# Recognition of a TetR/AcrR regulator by a helical minibinder

The target was a TetR/AcrR family transcriptional regulator from Pseudomonadota.

Target sequence: MAGATAEEAKERPRTKAEQRAQSLEQILDAAEYLFSQNGLHGVTLRDVAVRVGIHTTLLNYYFKDKTNLFEAVFARRAGVTSGRRMIALEQYEQAVGDRPTVEGALHAFLDTDLDLYYEGGEHWMNYGAFCARVSNTPEGAALMDEHFDPVVLKLVGILKRALPDYADEEIFWGYHFVSGALMNTLARTGRIDRLSSGLCHSDDFPAIKKRIARFMAAGFIALKE

Starting binder: QKSLAEFVAQFKSLFKKAFKAPFNPHKANEASTLLYMFLRAIKRIKKKRKDSDDDDDDDDEDEAEEEMEEIIEAFQKIVDSA

The predicted pose of the binder on its target:
């Protein structure tokens, strides 16, 4: 019956999993924001508890210490970003068959993330800034290995097929430079805004998305010597 | 009833459906939290199977399986609502 009001439609009670997901989401969103602003060492568990509006005892029920919470902030979103990238790379392979290009592979790898961060709102922007901080420490690099190595090696495999006469070492160096450009983009420092007197903006992900894959593809090709 | 491998396969299939179809970026928060919980549940089962005390393992595995089923159901709702 199309005439039933929304209030008269049956609302199902939340399951235990849904209730826990909501509680975890609140804690992880607060921690993500604080870590993105202040880094691991600039945040206490009490800071997070205050931001959520809960007692520190309840926070400690979910997370034993700050390091455990920091790792959880990273891990929560890493599966979504790596999963989206894997699907995009698989779709690209299906579309191009045995003739991939470096630029096409880089578009598949980068565009889904840039779109998610730009369109996903403040939470995803905070996560991006958090990732930029994480990537510059040995502890953070280890977290990135665990969550991202499979999708990066998938990209590397496609790049090897696009560049069959290149040494593996050159493919990995090229990826290293791509990764650095991406992390600097996610950091959104504002340096290029000031340096360029407003011609470029570090938060202009559409402008970066339009350029980064083509620029980096030319760089890969130059590595042949 | 289900093996761990079957839970993983079911969740991967569901995840793939979510990302092959247009996925609403504004629902990505709920999806990320459910995925995180699912991966944690998998880790708990794998760790208990390595740590050799057997008396409590069946009850803990049943609880983790129920959690994974609830997570899959919640994630399915997100996929269906997109």
């Amino acid at each position: 019956m199309a005439g039933a009001t929304a209030e008269e439609a049956k609302e199902r009670p939340r399951t235990k999993a849904e209730q826990r997901a909501q509680s975890l989401e609140q804690i992880l969103d607060a921690a993500e924001y604080l870590f993105s602003q202040n880094g691991l060492h600039g945040v206490t568990l009490r800071d997070v508890a205050v931001r959520v509006g809960i007692h520190t005892t309840l926070l400690n029920y979910y997370f034993k210490d700050k390091t455990n919470l920091f790792e959880a902030v990273f891990a929560r979103r890493a599966g979504v970003t790596s999963g989206r990238r894997m699907i995009a790379l698989e779709q690209y392979e299906q579309a191009v068959g045995d003739r991939p290009t470096v630029e096409g592979a880089l578009h598949a790898f980068l565009d889904t993330d840039l779109d998610l961060y730009y369109e996903g709102g403040e939470h995803w922007m905070n996560y991006g800034a958090f990732c930029a901080r994480v990537s510059n420490t040995p502890e953070g690099a280890a977290l990135m290995d665990e969550h991202f190595d499979p999708v990066v090696l998938k990209l590397v495999g496609i790049l090897k097929r696009a560049l069959p006469d290149y040494a593996d070492e050159e493919i990995f160096w090229g990826y290293h430079f791509v990764s650095g450009a991406l992390m600097n983009t996610l950091a959104r420092t504002g340096r290029i805004d000031r340096l360029s007197s407003g011609l470029c903006h570090s938060d202009d992900f559409p402008a970066i998305k339009k350029r980064i894959a083509r620029f980096m593809a030319a760089g890969f090709i130059a590595l042949k010597e | 009833q289900k093996s761990l491998a079957e839970f993983v396969a079911q969740f991967k299939s569901l995840f793939k459906k979510a990302f092959k179809a247009p996925f609403n970026p504004h629902k990505a928060n709920e999806a990320s939290t459910l995925l995180y919980m699912f991966l944690r549940a998998i880790k708990r089962i794998k760790k208990k199977r390595k740590d050799s005390d057997d008396d409590d393992d069946d009850d803990d595995e049943d609880e983790a399986e129920e959690e994974m089923e609830e997570i899959i159901e919640a994630f399915q709702k997100i996929v269906d609502s997109a």

Every structure and binding outcome described here was computed, and none was measured.

## The binder's contact helices

The first step changed A to S at position 31, in the binder's helix 2, where alanine only grazed the target's V80. The binder with this edit was expected to bind less avidly than the starting sequence, which remained the working design. The serine found no steady partner, while the binder's S32 gained packing against the target's W124. These contacts did not explain the loss.

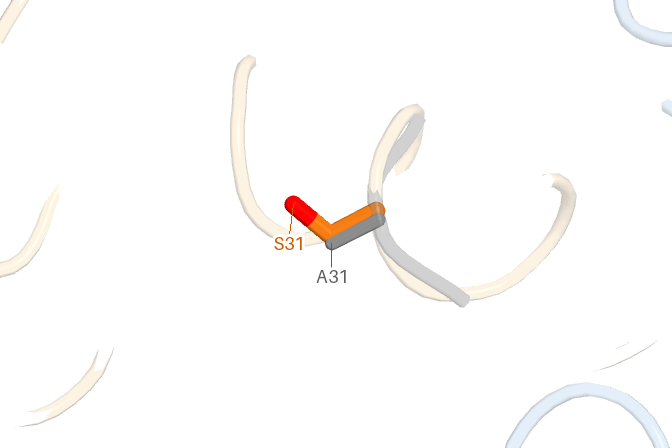
A to S at position 31, with no target residue near enough to draw; close-ups show old side chains in gray, new ones in orange and target residues in blue. Only one of the repeated predictions is pictured each time, with dashes for its possible hydrogen bonds; only those that persist from model to model count as bonds in the text.

The next step combined F to Y at position 15, S to P at position 32 and K to L at position 77. F15 had rested on the target's V80, G83 and I87, S32 had lain against its R76 and R77, and K77 had formed a salt bridge with its E18. The result was a far looser predicted binder, with no reliable placement on the target. Proline may have disrupted helix 2, but no edit was tested alone.

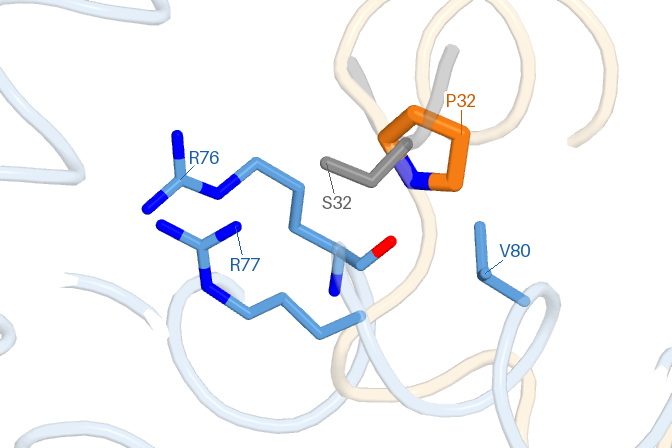
S to P at position 32, overlaid on the earlier design's pose, with the target's R76, R77 and V80.

Then came T to V at position 33, M to F at position 37 and E to D at position 70. T33 had touched the target's A21, M37 had lain across its A17, R20, A21 and L24, and E70 had hydrogen-bonded to its A17 backbone. This sequence bound much more loosely in the prediction and could not be docked with confidence. A rigid ring may have fitted poorly in place of flexible methionine, or the shorter aspartate may have fallen short.

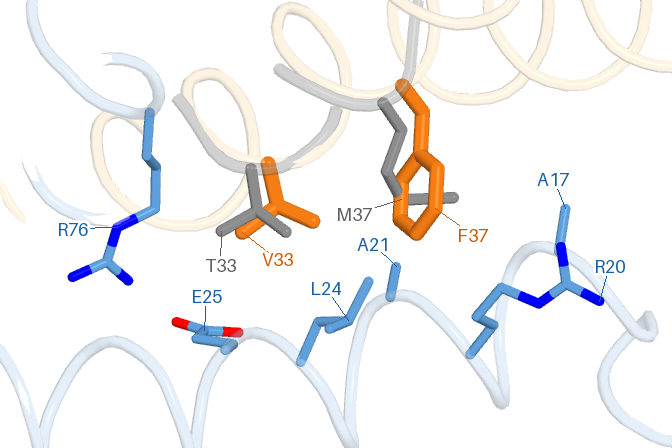
M to F at position 37 and T to V at position 33, with the target's A17, R20, A21, L24, E25 and R76.

Another step joined F to S at position 19, N to H at position 29 and E to K at position 67. F19 had covered the target's V80 and R84, N29 had hydrogen-bonded to its R77, and E67 had brushed its R20. On this prediction, the edits made binding much weaker, and no dependable complex emerged. Lost nonpolar surface, a bulkier residue at 29 and a positive charge near the target's arginine were all plausible causes.

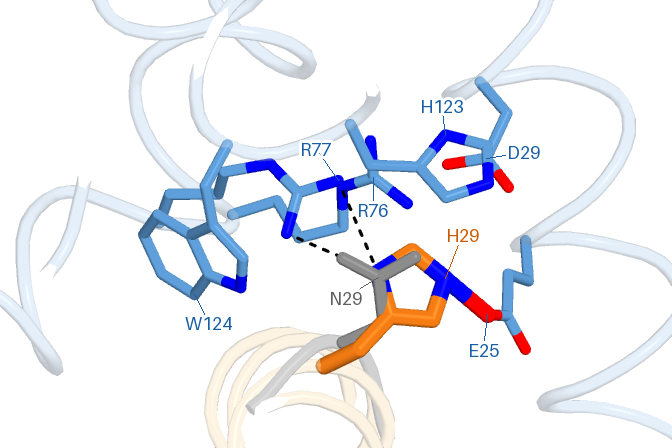
N to H at position 29, with the target's E25, D29, R76, R77, H123 and W124.

P to S at position 25, H to L at position 26 and N to S at position 29 followed. P25 had sat against the target's E119 and G120, H26 had no steady partner, and N29 had bonded to the target's R77. For predicted binding, the combination was very harmful. S25 touched only G120 and L26 stayed unengaged, although S29 hydrogen-bonded to both R77 and W124. The binder's E70 also lost its backbone bond. Removing proline may have loosened the start of helix 2.

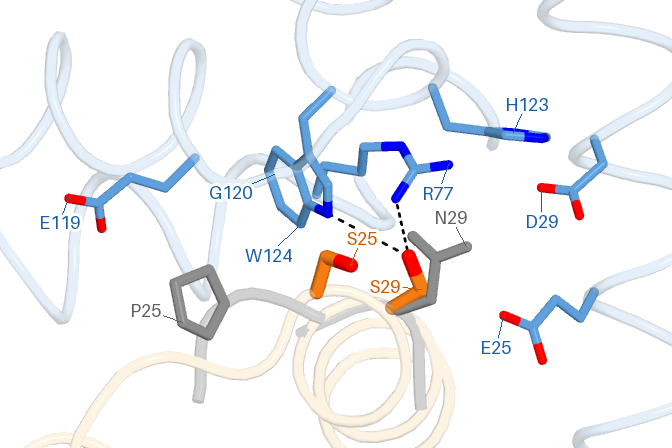
N to S at position 29 and P to S at position 25, with the target's E25, D29, R77, E119, G120, H123 and W124.

## The target's surface from V80 to E90

Still from the starting sequence, one step made F to W at position 19, A to V at position 31 and L to E at position 35. All the old residues had touched the target's V80, A31 only lightly, with F19 also meeting R84 and L35 meeting G79. This binder was expected to bind less avidly. W19 extended to the target's I87, which the binder's F15 and K16 no longer touched. V31 still only grazed V80, and E35 kept G79 alone. Crowding or a charge on a nonpolar patch could have been responsible.

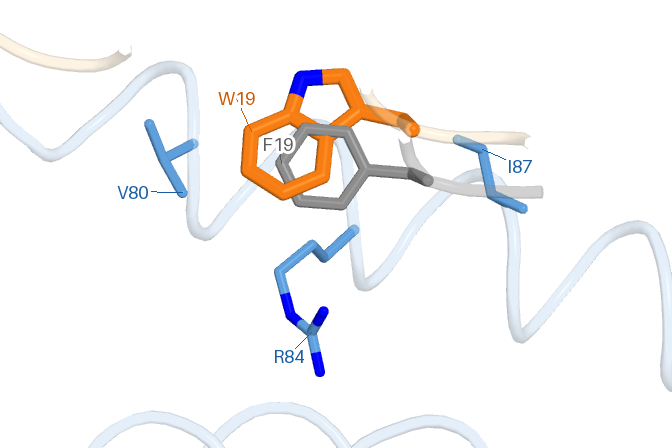
F to W at position 19, with the target's V80, R84 and I87.

F to L at position 19 was evaluated alone, replacing the helix 1 ring that lay on the target's V80 and R84. The result was a tighter predicted binder, and it became the working design. Leucine kept those partners and added the target's G83 and I87. The binder's F15 shifted from that pair to G79, and its L35 left V80. A compact, branched side chain probably settled more closely over the hollow left by glycine.

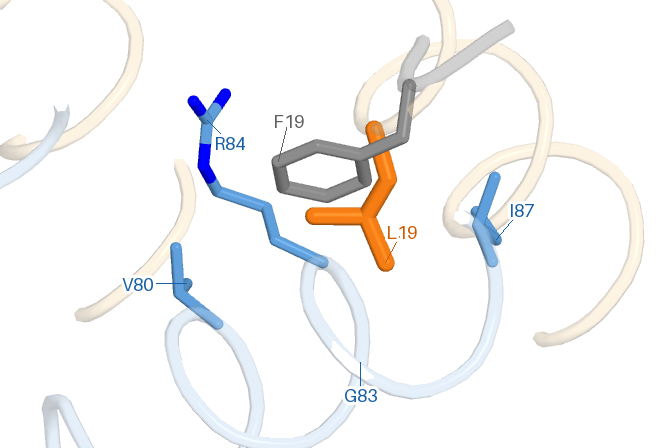
F to L at position 19, with the target's V80, G83, R84 and I87.

The following step changed K to F at position 16, where lysine had leaned on the target's I87 and paired with its E90. The sequence bound with essentially unchanged tightness in the prediction, and the edit was not kept. Phenylalanine retained I87 without the salt bridge, and the binder's F23 lost contact with the target's R84. The charge pair apparently contributed little, or the ring made up for it.

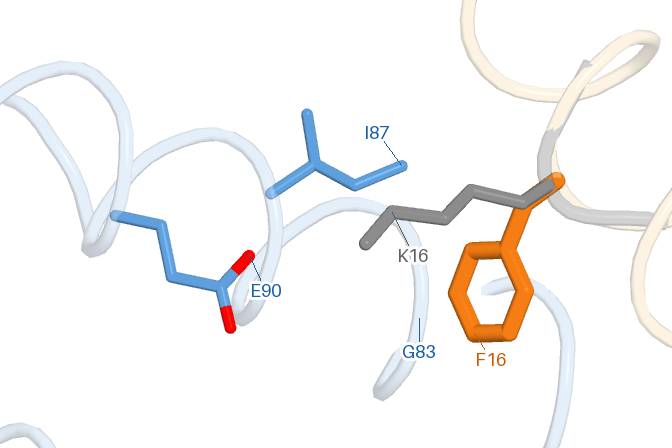
K to F at position 16, with the target's G83, I87 and E90.

## The target's surface from T15 to E25

L to K at position 34 replaced a helix 2 residue that scarcely reached the target's A21. On this prediction, the edit made binding weaker. Lysine held no steady contact, and the binder's N29, T33 and M37 lost the target's W124, A21 and A17, respectively. New hydrogen bonds from the binder's S32 and R40 did not compensate. The leucine may have helped seat its helix despite touching so little.

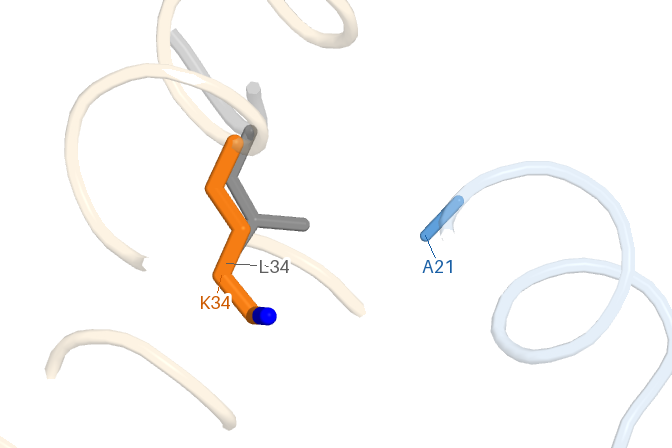
L to K at position 34, with the target's A21.

Next was T to S at position 33. In the working design, threonine packed against the target's A21 and E25 and hydrogen-bonded to its R76. For predicted binding, the edit was harmful. Serine hydrogen-bonded to E25 instead but gave up the packing, while the binder's M37 and K77 lost the target's R20 and E18, respectively. The missing methyl group probably left this spot underfilled.

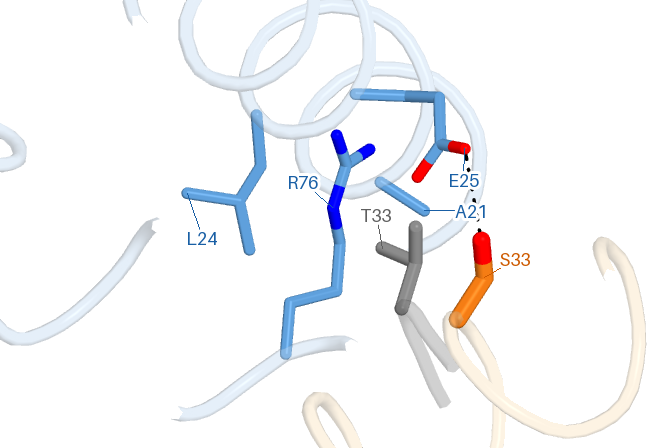
T to S at position 33, with the target's A21, L24, E25 and R76.

R to K at position 40 altered a binder arginine that sat near the like charge of the target's R20. This binder was expected to bind about as avidly as the working design, which kept its arginine. Lysine made no steady contact. It preserved the positive charge and removed no firm interaction, which may explain the indifference.

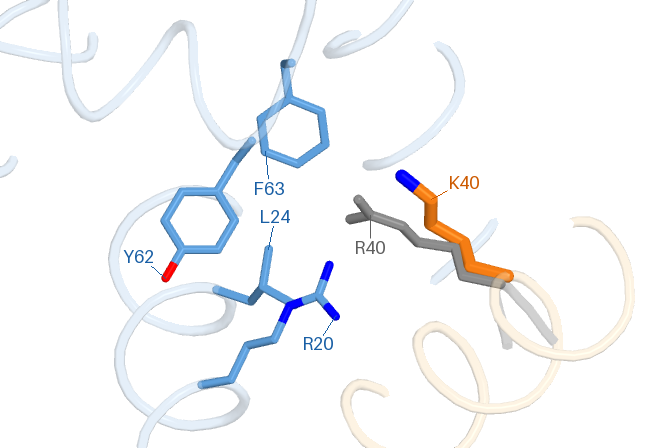
R to K at position 40, with the target's R20, L24, Y62 and F63.

In helix 3, E to K at position 70 was evaluated. Glutamate had lain against the target's T15 and A17 and hydrogen-bonded to the A17 backbone. The result was a looser predicted binder. Lysine found no lasting partner, and although helix 2 gained contacts elsewhere, the binder's T33 and M37 lost the target's A21 and A17. A carboxylate can accept a hydrogen bond from a backbone amide and lysine cannot, so an anchor had probably been removed.

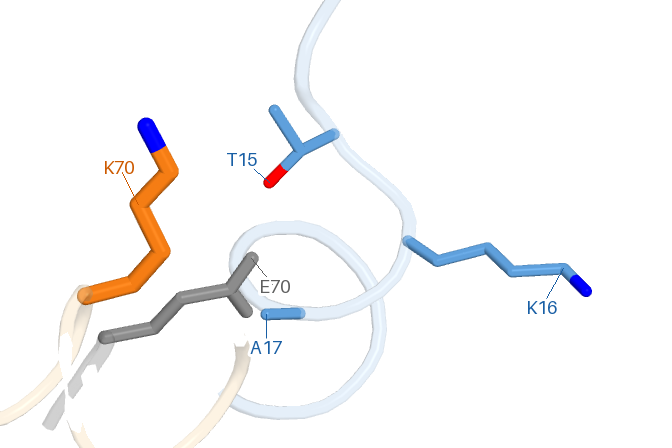
E to K at position 70, with the target's T15, K16 and A17.

## The start of helix 2 and the target's W124

N to I at position 29 replaced an asparagine that, in the working design, hydrogen-bonded to the target's R77 and W124. The sequence bound far more loosely in the prediction. Isoleucine packed against the target's E25, H123 and W124 but could form neither bond, and the binder's T33 lost its bond to R76. The site seemed to need a polar partner more than added nonpolar contact.

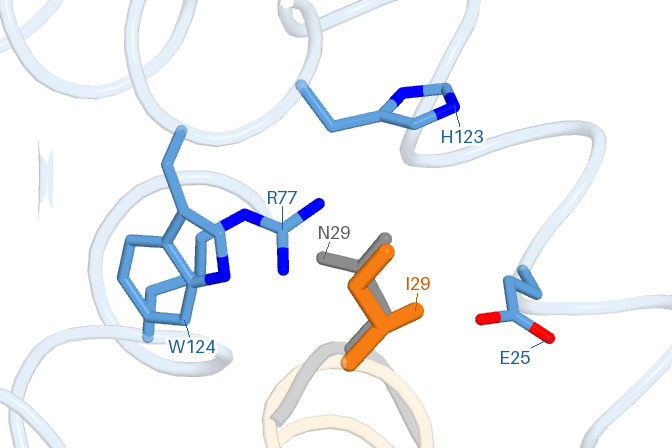
N to I at position 29, with the target's E25, R77, H123 and W124.

T to L at position 33 again replaced the threonine that met the target's A21, E25 and R76. On this prediction, binding was scarcely different, and the working design stood. Leucine kept the packing on A21 and E25 without the hydrogen bond to R76, and the binder's R40 gained the target's L24 and Y62 backbone. Set beside the serine result, this suggested that filling the space mattered more than the hydroxyl.

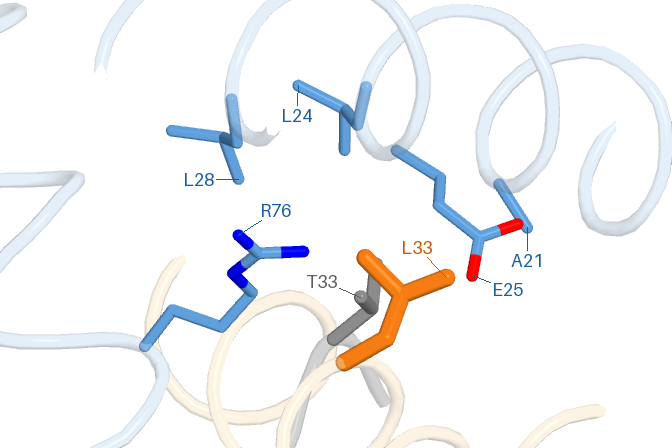
T to L at position 33, with the target's A21, L24, E25, L28 and R76.

One step then combined A to L at position 28, N to S at position 29 and T to L at position 33. A28 had touched the target's W124, N29 had bonded to R77 and W124, and T33 had met A21, E25 and R76. For predicted binding, the combination was beneficial, and it became the working design.

The binder's L28 now reached the target's V80, R84 and L116. S29 kept the bond to W124, and L33 stayed on A21 and E25. Farther away, the binder's E63 gained a salt bridge with the target's K16, while its K77 lost the one with E18. Broader nonpolar packing at 28 was a plausible source of the gain, though that edit was never isolated. Serine at 29, earlier part of a much weaker predicted binder, was evidently acceptable in this company.

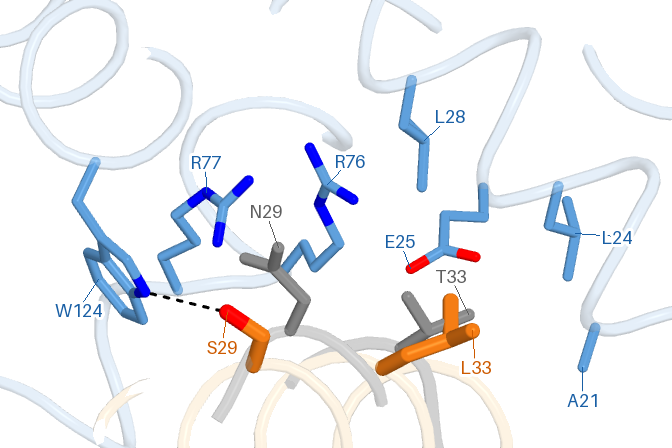
T to L at position 33 and N to S at position 29, with the target's A21, L24, E25, L28, R76, R77 and W124.

## The margins of helices 3 and 1

A to M at position 74 lengthened a helix 3 residue that had no steady target contact in the working design. This binder was expected to bind about as avidly, and the edit was not carried forward. Methionine reached the target's A17 and E18, and the binder's S29 gained a bond to R77, but its Y36 lost the target's L24. Extra contact at this edge apparently brought no net benefit.

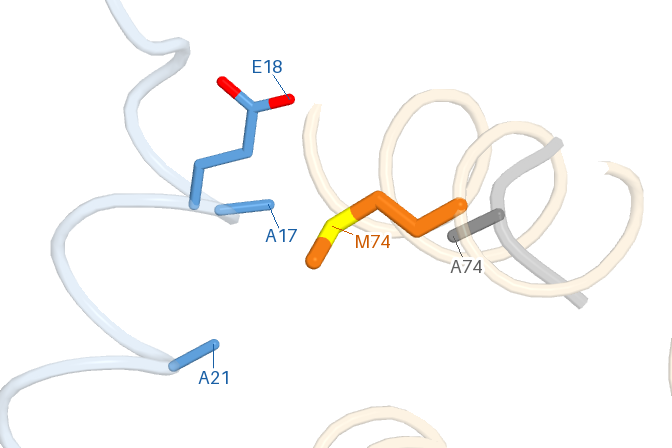
A to M at position 74, with the target's A17, E18 and A21.

F to L at position 7, E to A at position 73 and A to M at position 74 were evaluated together. None of the old residues had steadily touched the target. The result was a far looser predicted binder with no trustworthy placement. Since M74 alone had been tolerated, the other edits or the combination were implicated. Interface contacts offered no explanation, though the binder's own fold may have suffered.

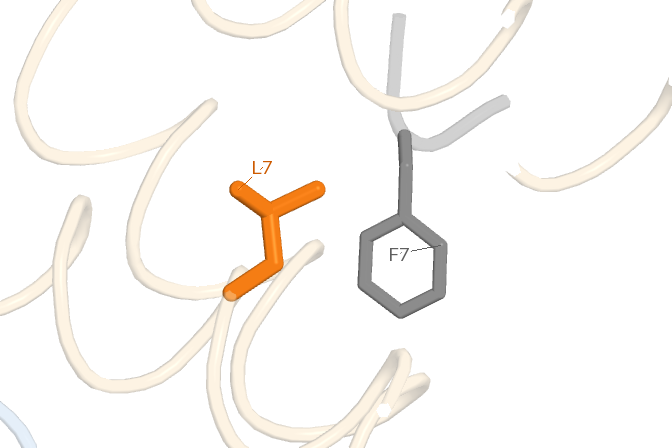
F to L at position 7, overlaid on the earlier design's pose, with no target residue near enough to draw.

## The interface as a whole

The best design carried F to L at position 19, A to L at position 28, N to S at position 29 and T to L at position 33. It was predicted to bind more tightly than the starting sequence, with a confidently modelled interface.

Final binder: QKSLAEFVAQFKSLFKKALKAPFNPHKLSEASLLLYMFLRAIKRIKKKRKDSDDDDDDDDEDEAEEEMEEIIEAFQKIVDSA

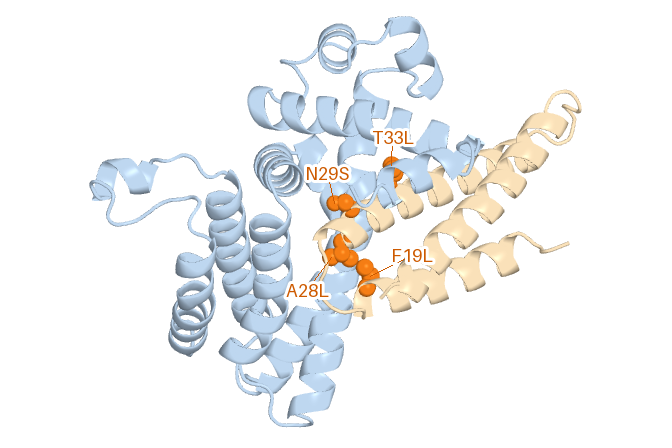
The final complex, with the target in pale blue, the binder in pale orange and side chains that differ from the start as orange spheres.

The predictions favored nonpolar coverage of the target's surface around V80, G83, R84, I87 and L116. Leucine was preferred to phenylalanine at binder position 19, and it was joined by F15, F23 and leucine at 28. The binder's Y36 and M37 covered a second patch around the target's A21, L24 and R76, though neither was tested alone. Beside them, position 33 accepted threonine or leucine, which both packed against A21 and E25.

The favored polar anchors were a small hydrogen-bonding residue at binder position 29, facing the target's W124, and glutamate at 70, meeting its A17 backbone. Positions 16, 40 and 74 tolerated the substitutions tried there singly.

The predictions argued against isoleucine at 29, serine at 31 or 33, and lysine at 34 or 70. They also counselled caution with proline inside helix 2 and with edits away from the interface, although that evidence came only from combined edits.